Reshaping a minibinder against a Lactococcus VOC domain protein

A tyrosine on an exposed loop marks one end of this site on a VOC domain-containing protein from Lactococcus. From there the surface runs past leucines, a phenylalanine and several acidic residues onto a helix.

Target: MTKLKFEGVLLTVKNFQRARAFYENLLDQIPIDNTDCNEQIITYESGISLASESAYLSWLQVDKHPHFKTTRRANTSQLYFEVDDLDAFHTLLTSKIVVDWIHKPIDSGYGTRTMRFYDYDGHTIEVAQSLPVLVQRSFAQGMKIEDIAEHFDLPIETIQTFLLEVEVSKKAN

Starting minibinder: MMYFPLNQRLSGSQIAAVRAERAYLYRRSSDYIRRIRESLASGDDSEAARRERRRDLRQLRRLVREIMYLSALLRNNA

Folding the sequences together gives this model.
């Protein structure tokens, strides 16, 4: 039986080095050490790959697909990230670049905040406040687990599990 | 059904469907909580066990966000 294995997603970019700086320095992407970095393609540990637009188009059989084009700001997909402190990340991001906003940080309407913007190549990025981190902060500030559960309208065992998750992640470092 | 704007007024049958979907998501989330807690209680700290717990936690976070959305939708139609 033939097996299909998901190995990630590829984003095309016009300026390879600028896109690398964006993804590596601002979105904390970590290159895989065995990735060829000859200005054509790079793959991150997350499974995101960047490819120069010229390299990507050269891989296509363009004589069989003469009208194939890349489209910027297509609004048909997004990458999704979570961050420990959305306000701190917003401040960092806006201090480093002129952000191409879809929307600035807003309340999602159901207990989390999120923001959306385009990268330099028109790929949609969403960054949302981590809910487990919010739970952990509320607990560290002295809220009882029952009150946290009521605040977020979630079962107590869900809150307890989010508190355990941070402990596991900290120990793994 | 789960793709309603938060400010949309829902019919009684739509509200019932949202409640049923949330109940299903609660059952699914409880399965992941049980898996994570059993894994931690086992004391297995192998890389495979850690990877499985991270995978299960990722699924739990996704389900919880959807549950919270449906809860907000129900509150706005109360």
């Amino acid at each position: 039986m033939t097996k299909l294995k998901f190995e990630g997603v590829l984003l095309t970019v016009k300026n390879f080095q600028r896109a690398r700086a964006f993804y590596e320095n601002l979105l904390d992407q970590i290159p895989i050490d065995n990735t060829d970095c000859n200005e054509q393609i790079i793959t991150y540990e997350s499974g995101i790959s960047l490819a120069s637009e010229s390299a990507y188009l050269s891989w296509l059989q363009v004589d069989k697909h003469p009208h194939f084009k890349t489209t910027r700001r297509a609004n048909t997909s997004q990458l999704y990230f979570e961050v420990d402190d959305l306000d701190a990340f917003h401040t960092l991001l806006t201090s480093k670049i002129v952000v191409d906003w879809i929307h600035k940080p807003i309340d999602s309407g159901y207990g989390t905040r999120t923001m959306r913007f385009y990268d330099y190549d028109g790929h949609t990025i969403e960054v949302a406040q981590s809910l487990p981190v919010l739970v952990q902060r509320s607990f560290a500030q002295g809220m009882k687990i029952e009150d946290i559960a009521e605040h977020f309208d979630l079962p107590i065992e869900t809150i307890q599990t989010f508190l355990l998750e941070v402990e596991v992640s900290k120990k793994a470092n | 059904m789960m793709y309603f704007p938060l400010n949309q007024r829902l019919s009684g049958s739509q509200i019932a469907a949202v409640r049923a979907e949330r109940a299903y998501l609660y059952r699914r989330s409880s399965d992941y909580i049980r898996r994570i807690r059993e894994s931690l209680a086992s004391g297995d700290d192998s890389e495979a066990a850690r990877r499985e717990r991270r995978r299960d936690l990722r699924q739990l976070r996704r389900l919880v966000r959807e549950i919270m959305y449906l809860s907000a939708l129900l509150r706005n139609n109360a």

The structures and all changes in binding come from computer prediction, with nothing measured. Residues numbered up to 78 here belong to the binder, and higher numbers to the target. Each mutant is compared with the parent sequence, the best design so far.

I33T alters a residue on the binder's first helix that rests against the target's Glu157, Thr158 and Thr161. Predicted affinity is far lower, and no reliable complex emerges. The smaller, polar threonine probably cannot replace isoleucine's hydrophobic cover over this helix.

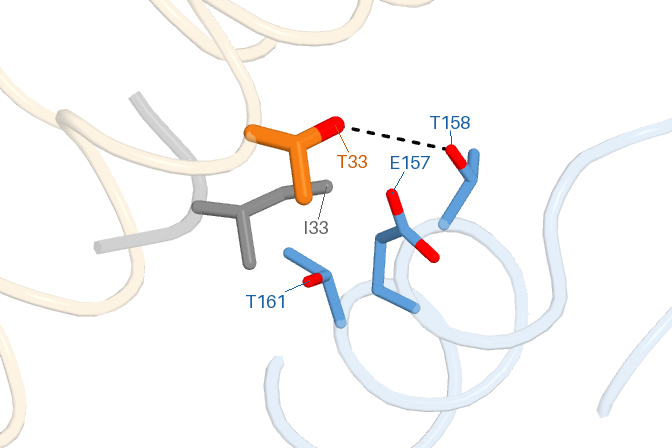
I33T beside Glu157, Thr158 and Thr161, with the old side chain gray, the new one orange and target residues blue. Dashes in these pictures mark polar contacts in a single prediction; a bond that most other predictions lack is treated as absent in the text.

V64L changes a second-helix valine seated on the target's Leu154 and Phe162. The mutant underperforms badly in silico. Its placement is uncertain, perhaps because leucine needs more room than this hydrophobic patch allows.

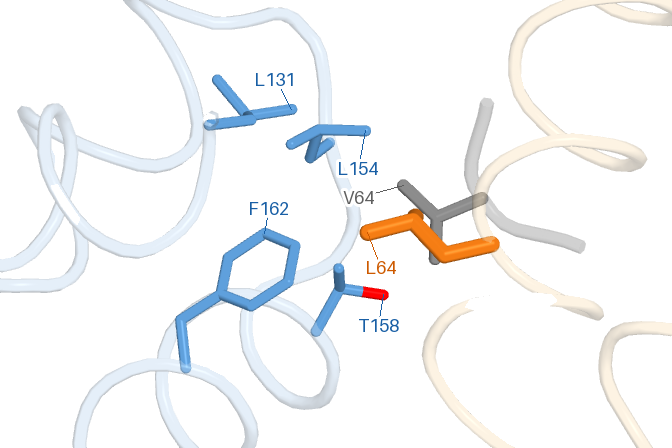
V64L with target Leu131, Leu154, Thr158 and Phe162.

R37L removes a first-helix arginine that hydrogen bonds to Gln160 and the backbone of Glu157. Predicted affinity hardly moves. Leucine only grazes Leu164, suggesting that those hydrogen bonds contribute little.

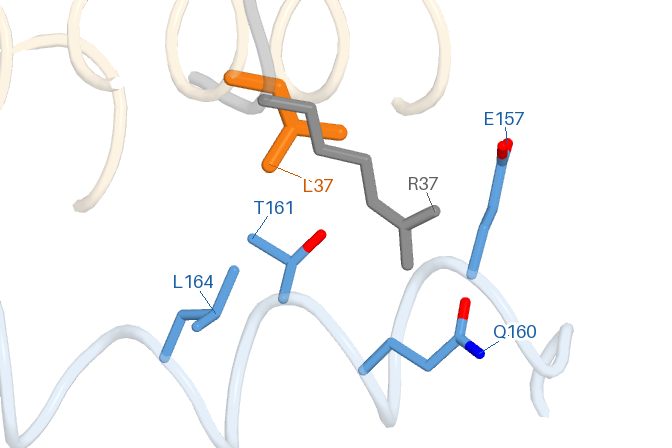
R37L with target Glu157, Gln160, Thr161 and Leu164.

V64A+L73T pairs a swap at the valine on Leu154 and Phe162 with one at a second-helix leucine lacking steady target contact. The mutant outperforms in silico and becomes the parent sequence. Ala64 keeps both partners, while Thr73 stays off the interface. Binder Ile67 now reaches Leu154, Arg61 meets Phe162, and Ser71 hydrogen bonds to Asp153. A smaller residue may let the helix settle closer, though neither swap is tested alone.

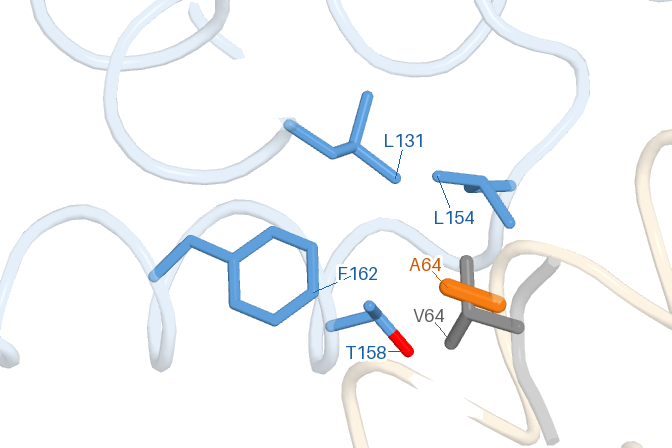
V64A with target Leu131, Leu154, Thr158 and Phe162.

M68H replaces a second-helix methionine nestled among Tyr110, Gly111, Leu131 and Leu154. This is expected to be a much weaker binder. Histidine keeps the loop contacts and hydrogen bonds to the Phe152 backbone, but loses both leucines, which a flexible, nonpolar chain probably reaches more easily.

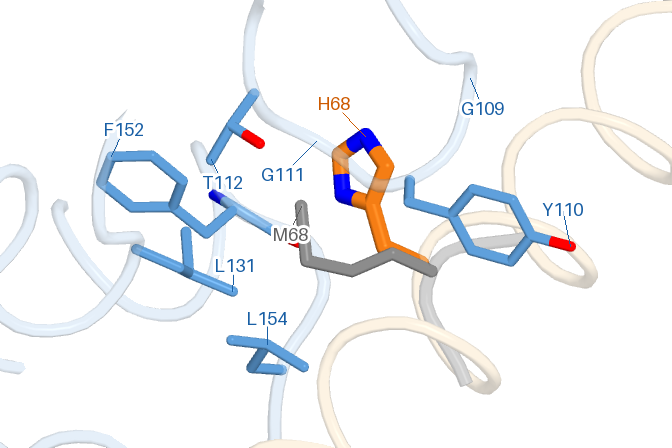
M68H with nearby target residues, including Tyr110, Leu131, Phe152 and Leu154.

R50F changes a second-helix arginine that just brushes Ala172, near the target's C-terminus. The mutant performs like the parent sequence in silico. Phenylalanine lies against Lys170, a peripheral contact that apparently brings no net gain.

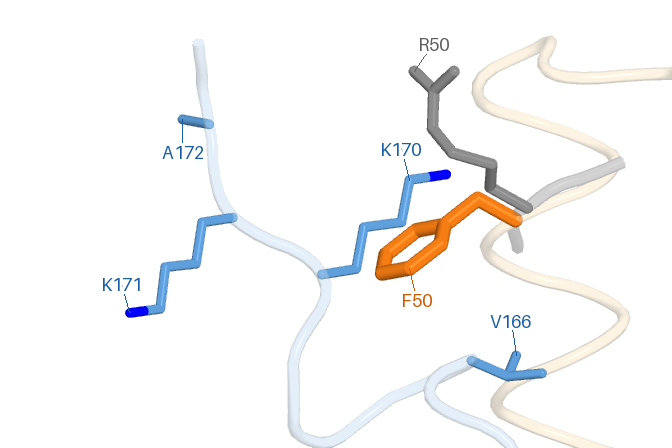
R50F with target Val166, Lys170, Lys171 and Ala172.

S71P swaps the second-helix serine that hydrogen bonds to Asp153. Predicted affinity is lower. Proline makes no lasting target contact and may distort the helix, which would fit binder Tyr69 slipping off Tyr110.

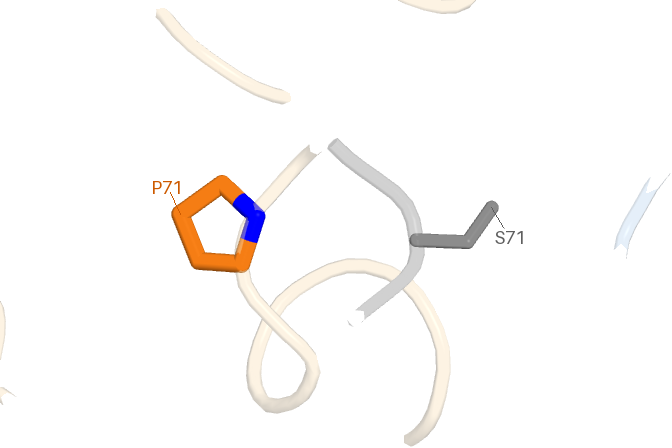
S71P with the old binder overlaid on the new pose and no target residue near enough to draw.

L40E+R50G changes a first-helix leucine touching Val168 and the arginine near Ala172. Predicted affinity is essentially level. Neither new residue holds a target contact, so this edge of the interface seems dispensable.

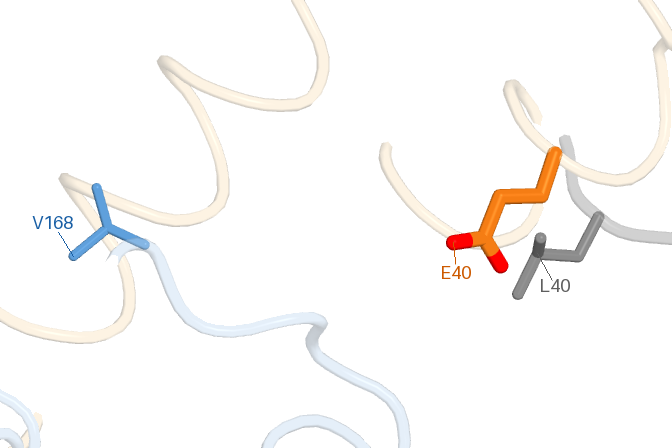
L40E with target Val168.

A72V enlarges a second-helix alanine lying against Tyr110. The mutant is expected to bind about as well as the parent sequence. Valine touches the same tyrosine, and its extra bulk appears tolerated without being useful.

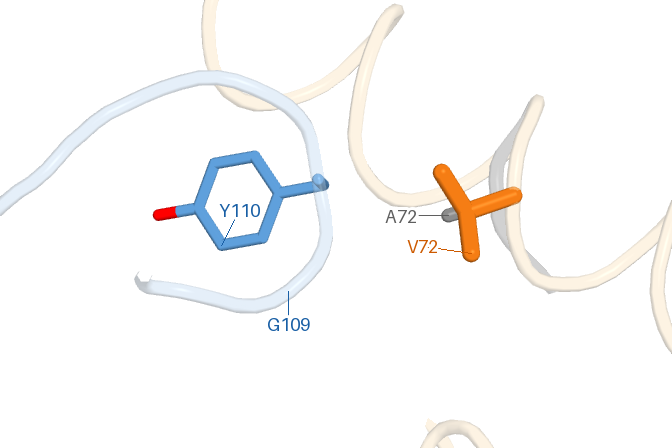
A72V with target Gly109 and Tyr110.

L60Y replaces the second-helix leucine set against Thr158, Thr161 and Phe162. In silico, it underperforms by a wide margin. No trustworthy arrangement is found; a long aromatic side chain with a polar tip may not fit between the helices.

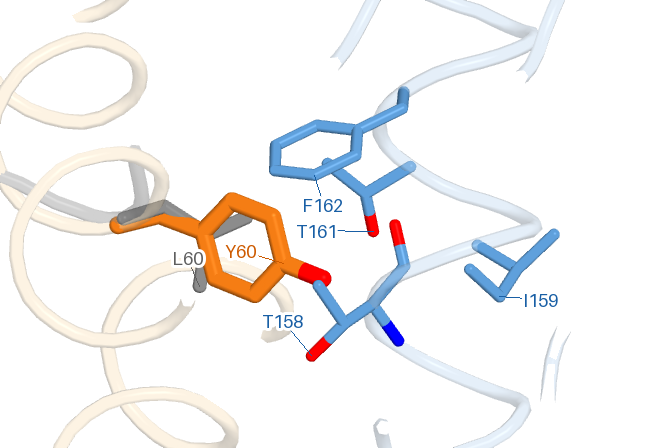
L60Y overlaid on the earlier design's pose, with target Thr158, Ile159, Thr161 and Phe162.

M68F returns to the methionine touching Tyr110, Gly111, Leu131 and Leu154. Predicted affinity is much lower. The ring lies against Gly109, Tyr110, Gly111, Phe152 and Asp153 but, like histidine, misses the leucines. Hydrophobicity alone seems insufficient without methionine's slender shape.

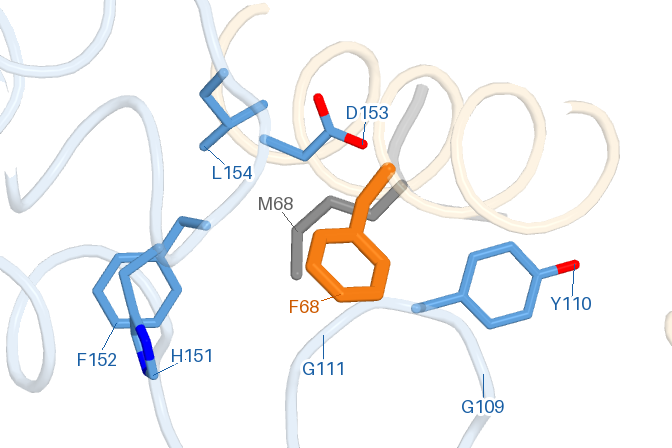
M68F with nearby target residues, including Tyr110, Phe152, Asp153 and Leu154.

Y26R changes a first-helix tyrosine resting on Pro155. The mutant is expected to be a stronger binder and takes over as the parent sequence. Arg26 forms a salt bridge with Asp153, while binder Arg75 gives up its own. The acidic loop may be better served by a positive charge from the first helix.

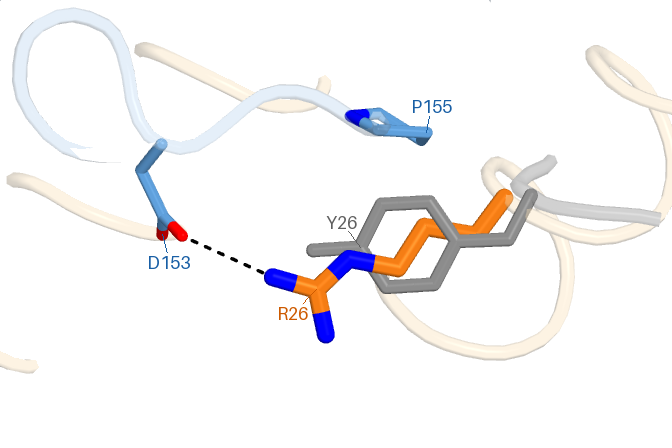
Y26R with target Asp153 and Pro155.

Y69D swaps a second-helix tyrosine that leans on the target's Tyr110. It underperforms in silico. Aspartate still touches Tyr110 and adds a hydrogen bond to Thr112, but this probably fails to repay the loss of a broad aromatic surface.

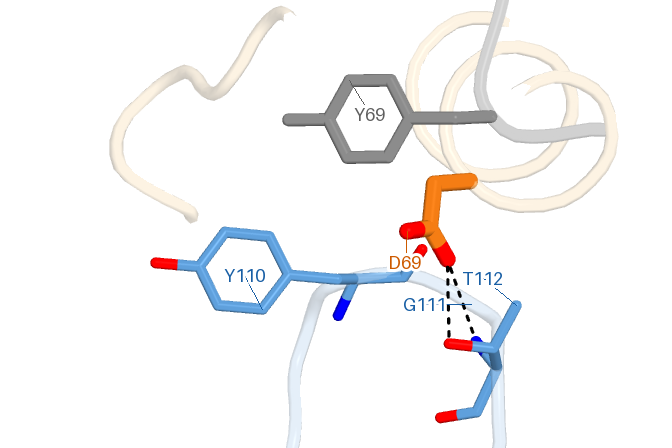
Y69D with target Tyr110, Gly111 and Thr112.

I33V+A64I changes the isoleucine on Glu157 and Thr158 together with the alanine on Leu154 and Phe162. Predicted affinity is far lower. Val33 loses Thr158, and Ile64 trades Phe162 for Thr158. Binder Arg65 shifts from Glu82 to Glu126, close to the like-charged Arg116. Crowding at 64 would fit the earlier leucine result, but either swap could be responsible.

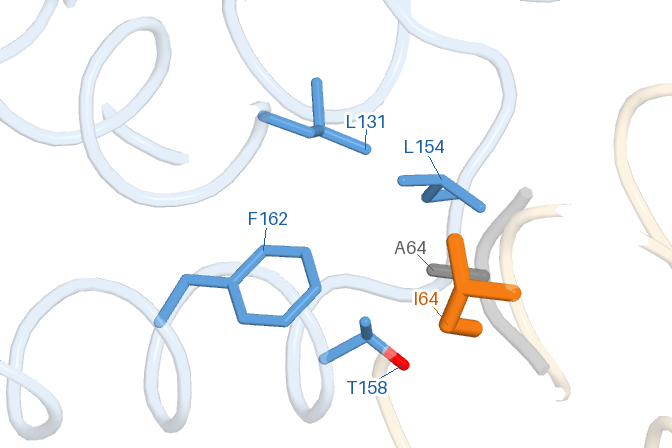
A64I with target Leu131, Leu154, Thr158 and Phe162.

L40M+R65M alters a leucine now skimming Leu164 and a second-helix arginine that hydrogen bonds to Tyr80, pairs with Glu82 and touches Thr112. A weaker binder is expected. Met40 reaches Val168, while Met65 retains only Thr112. Losing arginine's polar links is the likelier cause, since position 40 tolerates glutamate, although the swaps are not separated.

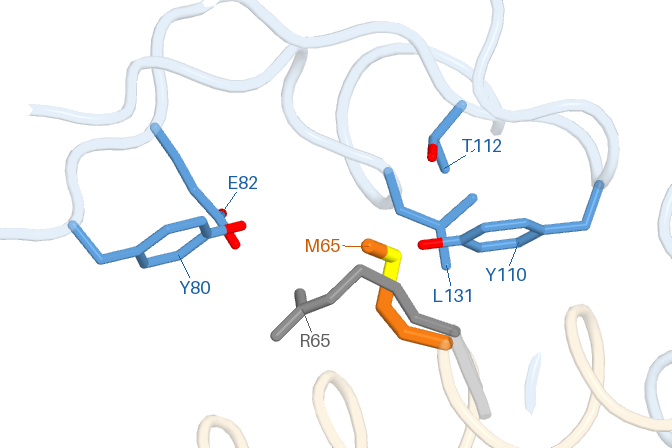
R65M with target Tyr80, Glu82, Tyr110, Thr112 and Leu131.

L60F revisits the leucine on Thr158, Thr161 and Phe162. The mutant underperforms in silico. Phenylalanine keeps those neighbors, but binder Arg22 and Arg26 lose their salt bridges to Asp153. As with tyrosine, the ring may be too bulky, here nudging the binder out of position.

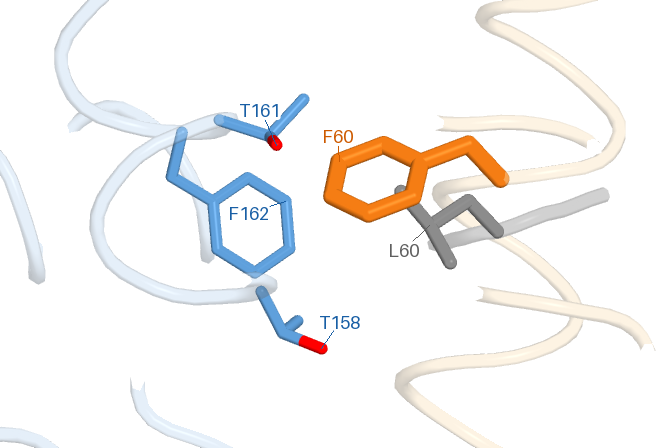
L60F with target Thr158, Thr161 and Phe162.

L57F replaces a second-helix leucine that touches Glu165. Predicted affinity is higher, and this becomes the parent sequence. Phe57 spans Thr161 and Glu165, while binder Ser30 hydrogen bonds to Glu157 and Ile33 regains Thr161. There appears to be room here for a ring to cover more of the target helix.

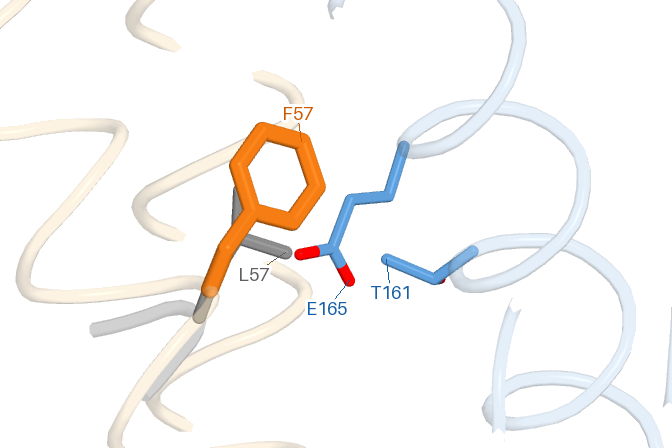
L57F with target Thr161 and Glu165.

R75Q changes a second-helix arginine now only faintly in contact with Asp153. Predicted affinity stays about where it was. Glutamine has no consistent partner, and the charge is probably redundant with Arg22 and Arg26 engaging that aspartate.

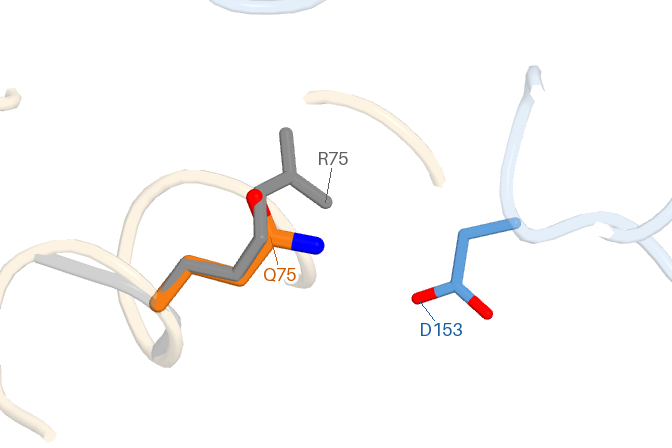
R75Q with target Asp153.

The best design carries Y26R+L57F+V64A+L73T. Its interface is predicted with confidence, and it is expected to be a much stronger binder than the starting design.

Final sequence: MMYFPLNQRLSGSQIAAVRAERAYLRRRSSDYIRRIRESLASGDDSEAARRERRRDFRQLRRLAREIMYLSATLRNNA

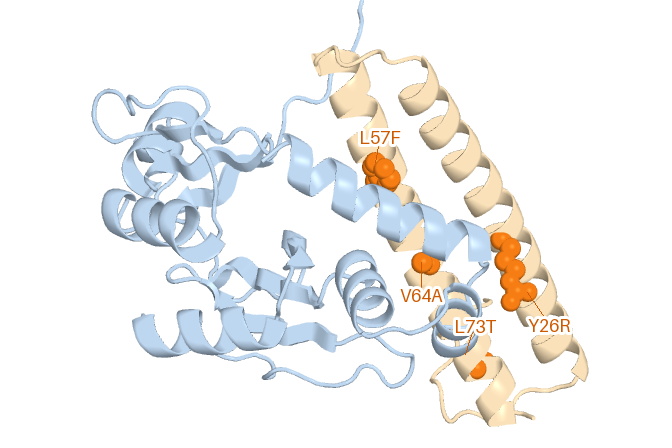
The final complex, with the target pale blue, the binder pale orange and side chains that differ from the start as orange spheres.

The predictions favor a closely fitted hydrophobic core: isoleucine at binder position 33 and leucine at 60 against the target's Thr158 and Thr161, a small residue at 64 over Leu154 and Phe162, and flexible methionine at 68 reaching Leu131 and Leu154. Aromatic rings suit the flanks, with Phe57 across Thr161 and Glu165 and Tyr69 against Tyr110.

Around that core, the favored designs meet the target's acids with Arg26 and Ser71 at Asp153, and Arg65 at Glu82 and neighboring Tyr80. Arg61 also pairs with Glu82 and Glu165, though it is never varied. Positions 37, 40, 50, 72 and 75 tolerate the swaps tried. The predictions argue against rings at 60 or 68, larger branched residues at 64, threonine at 33, aspartate at 69 and proline at 71.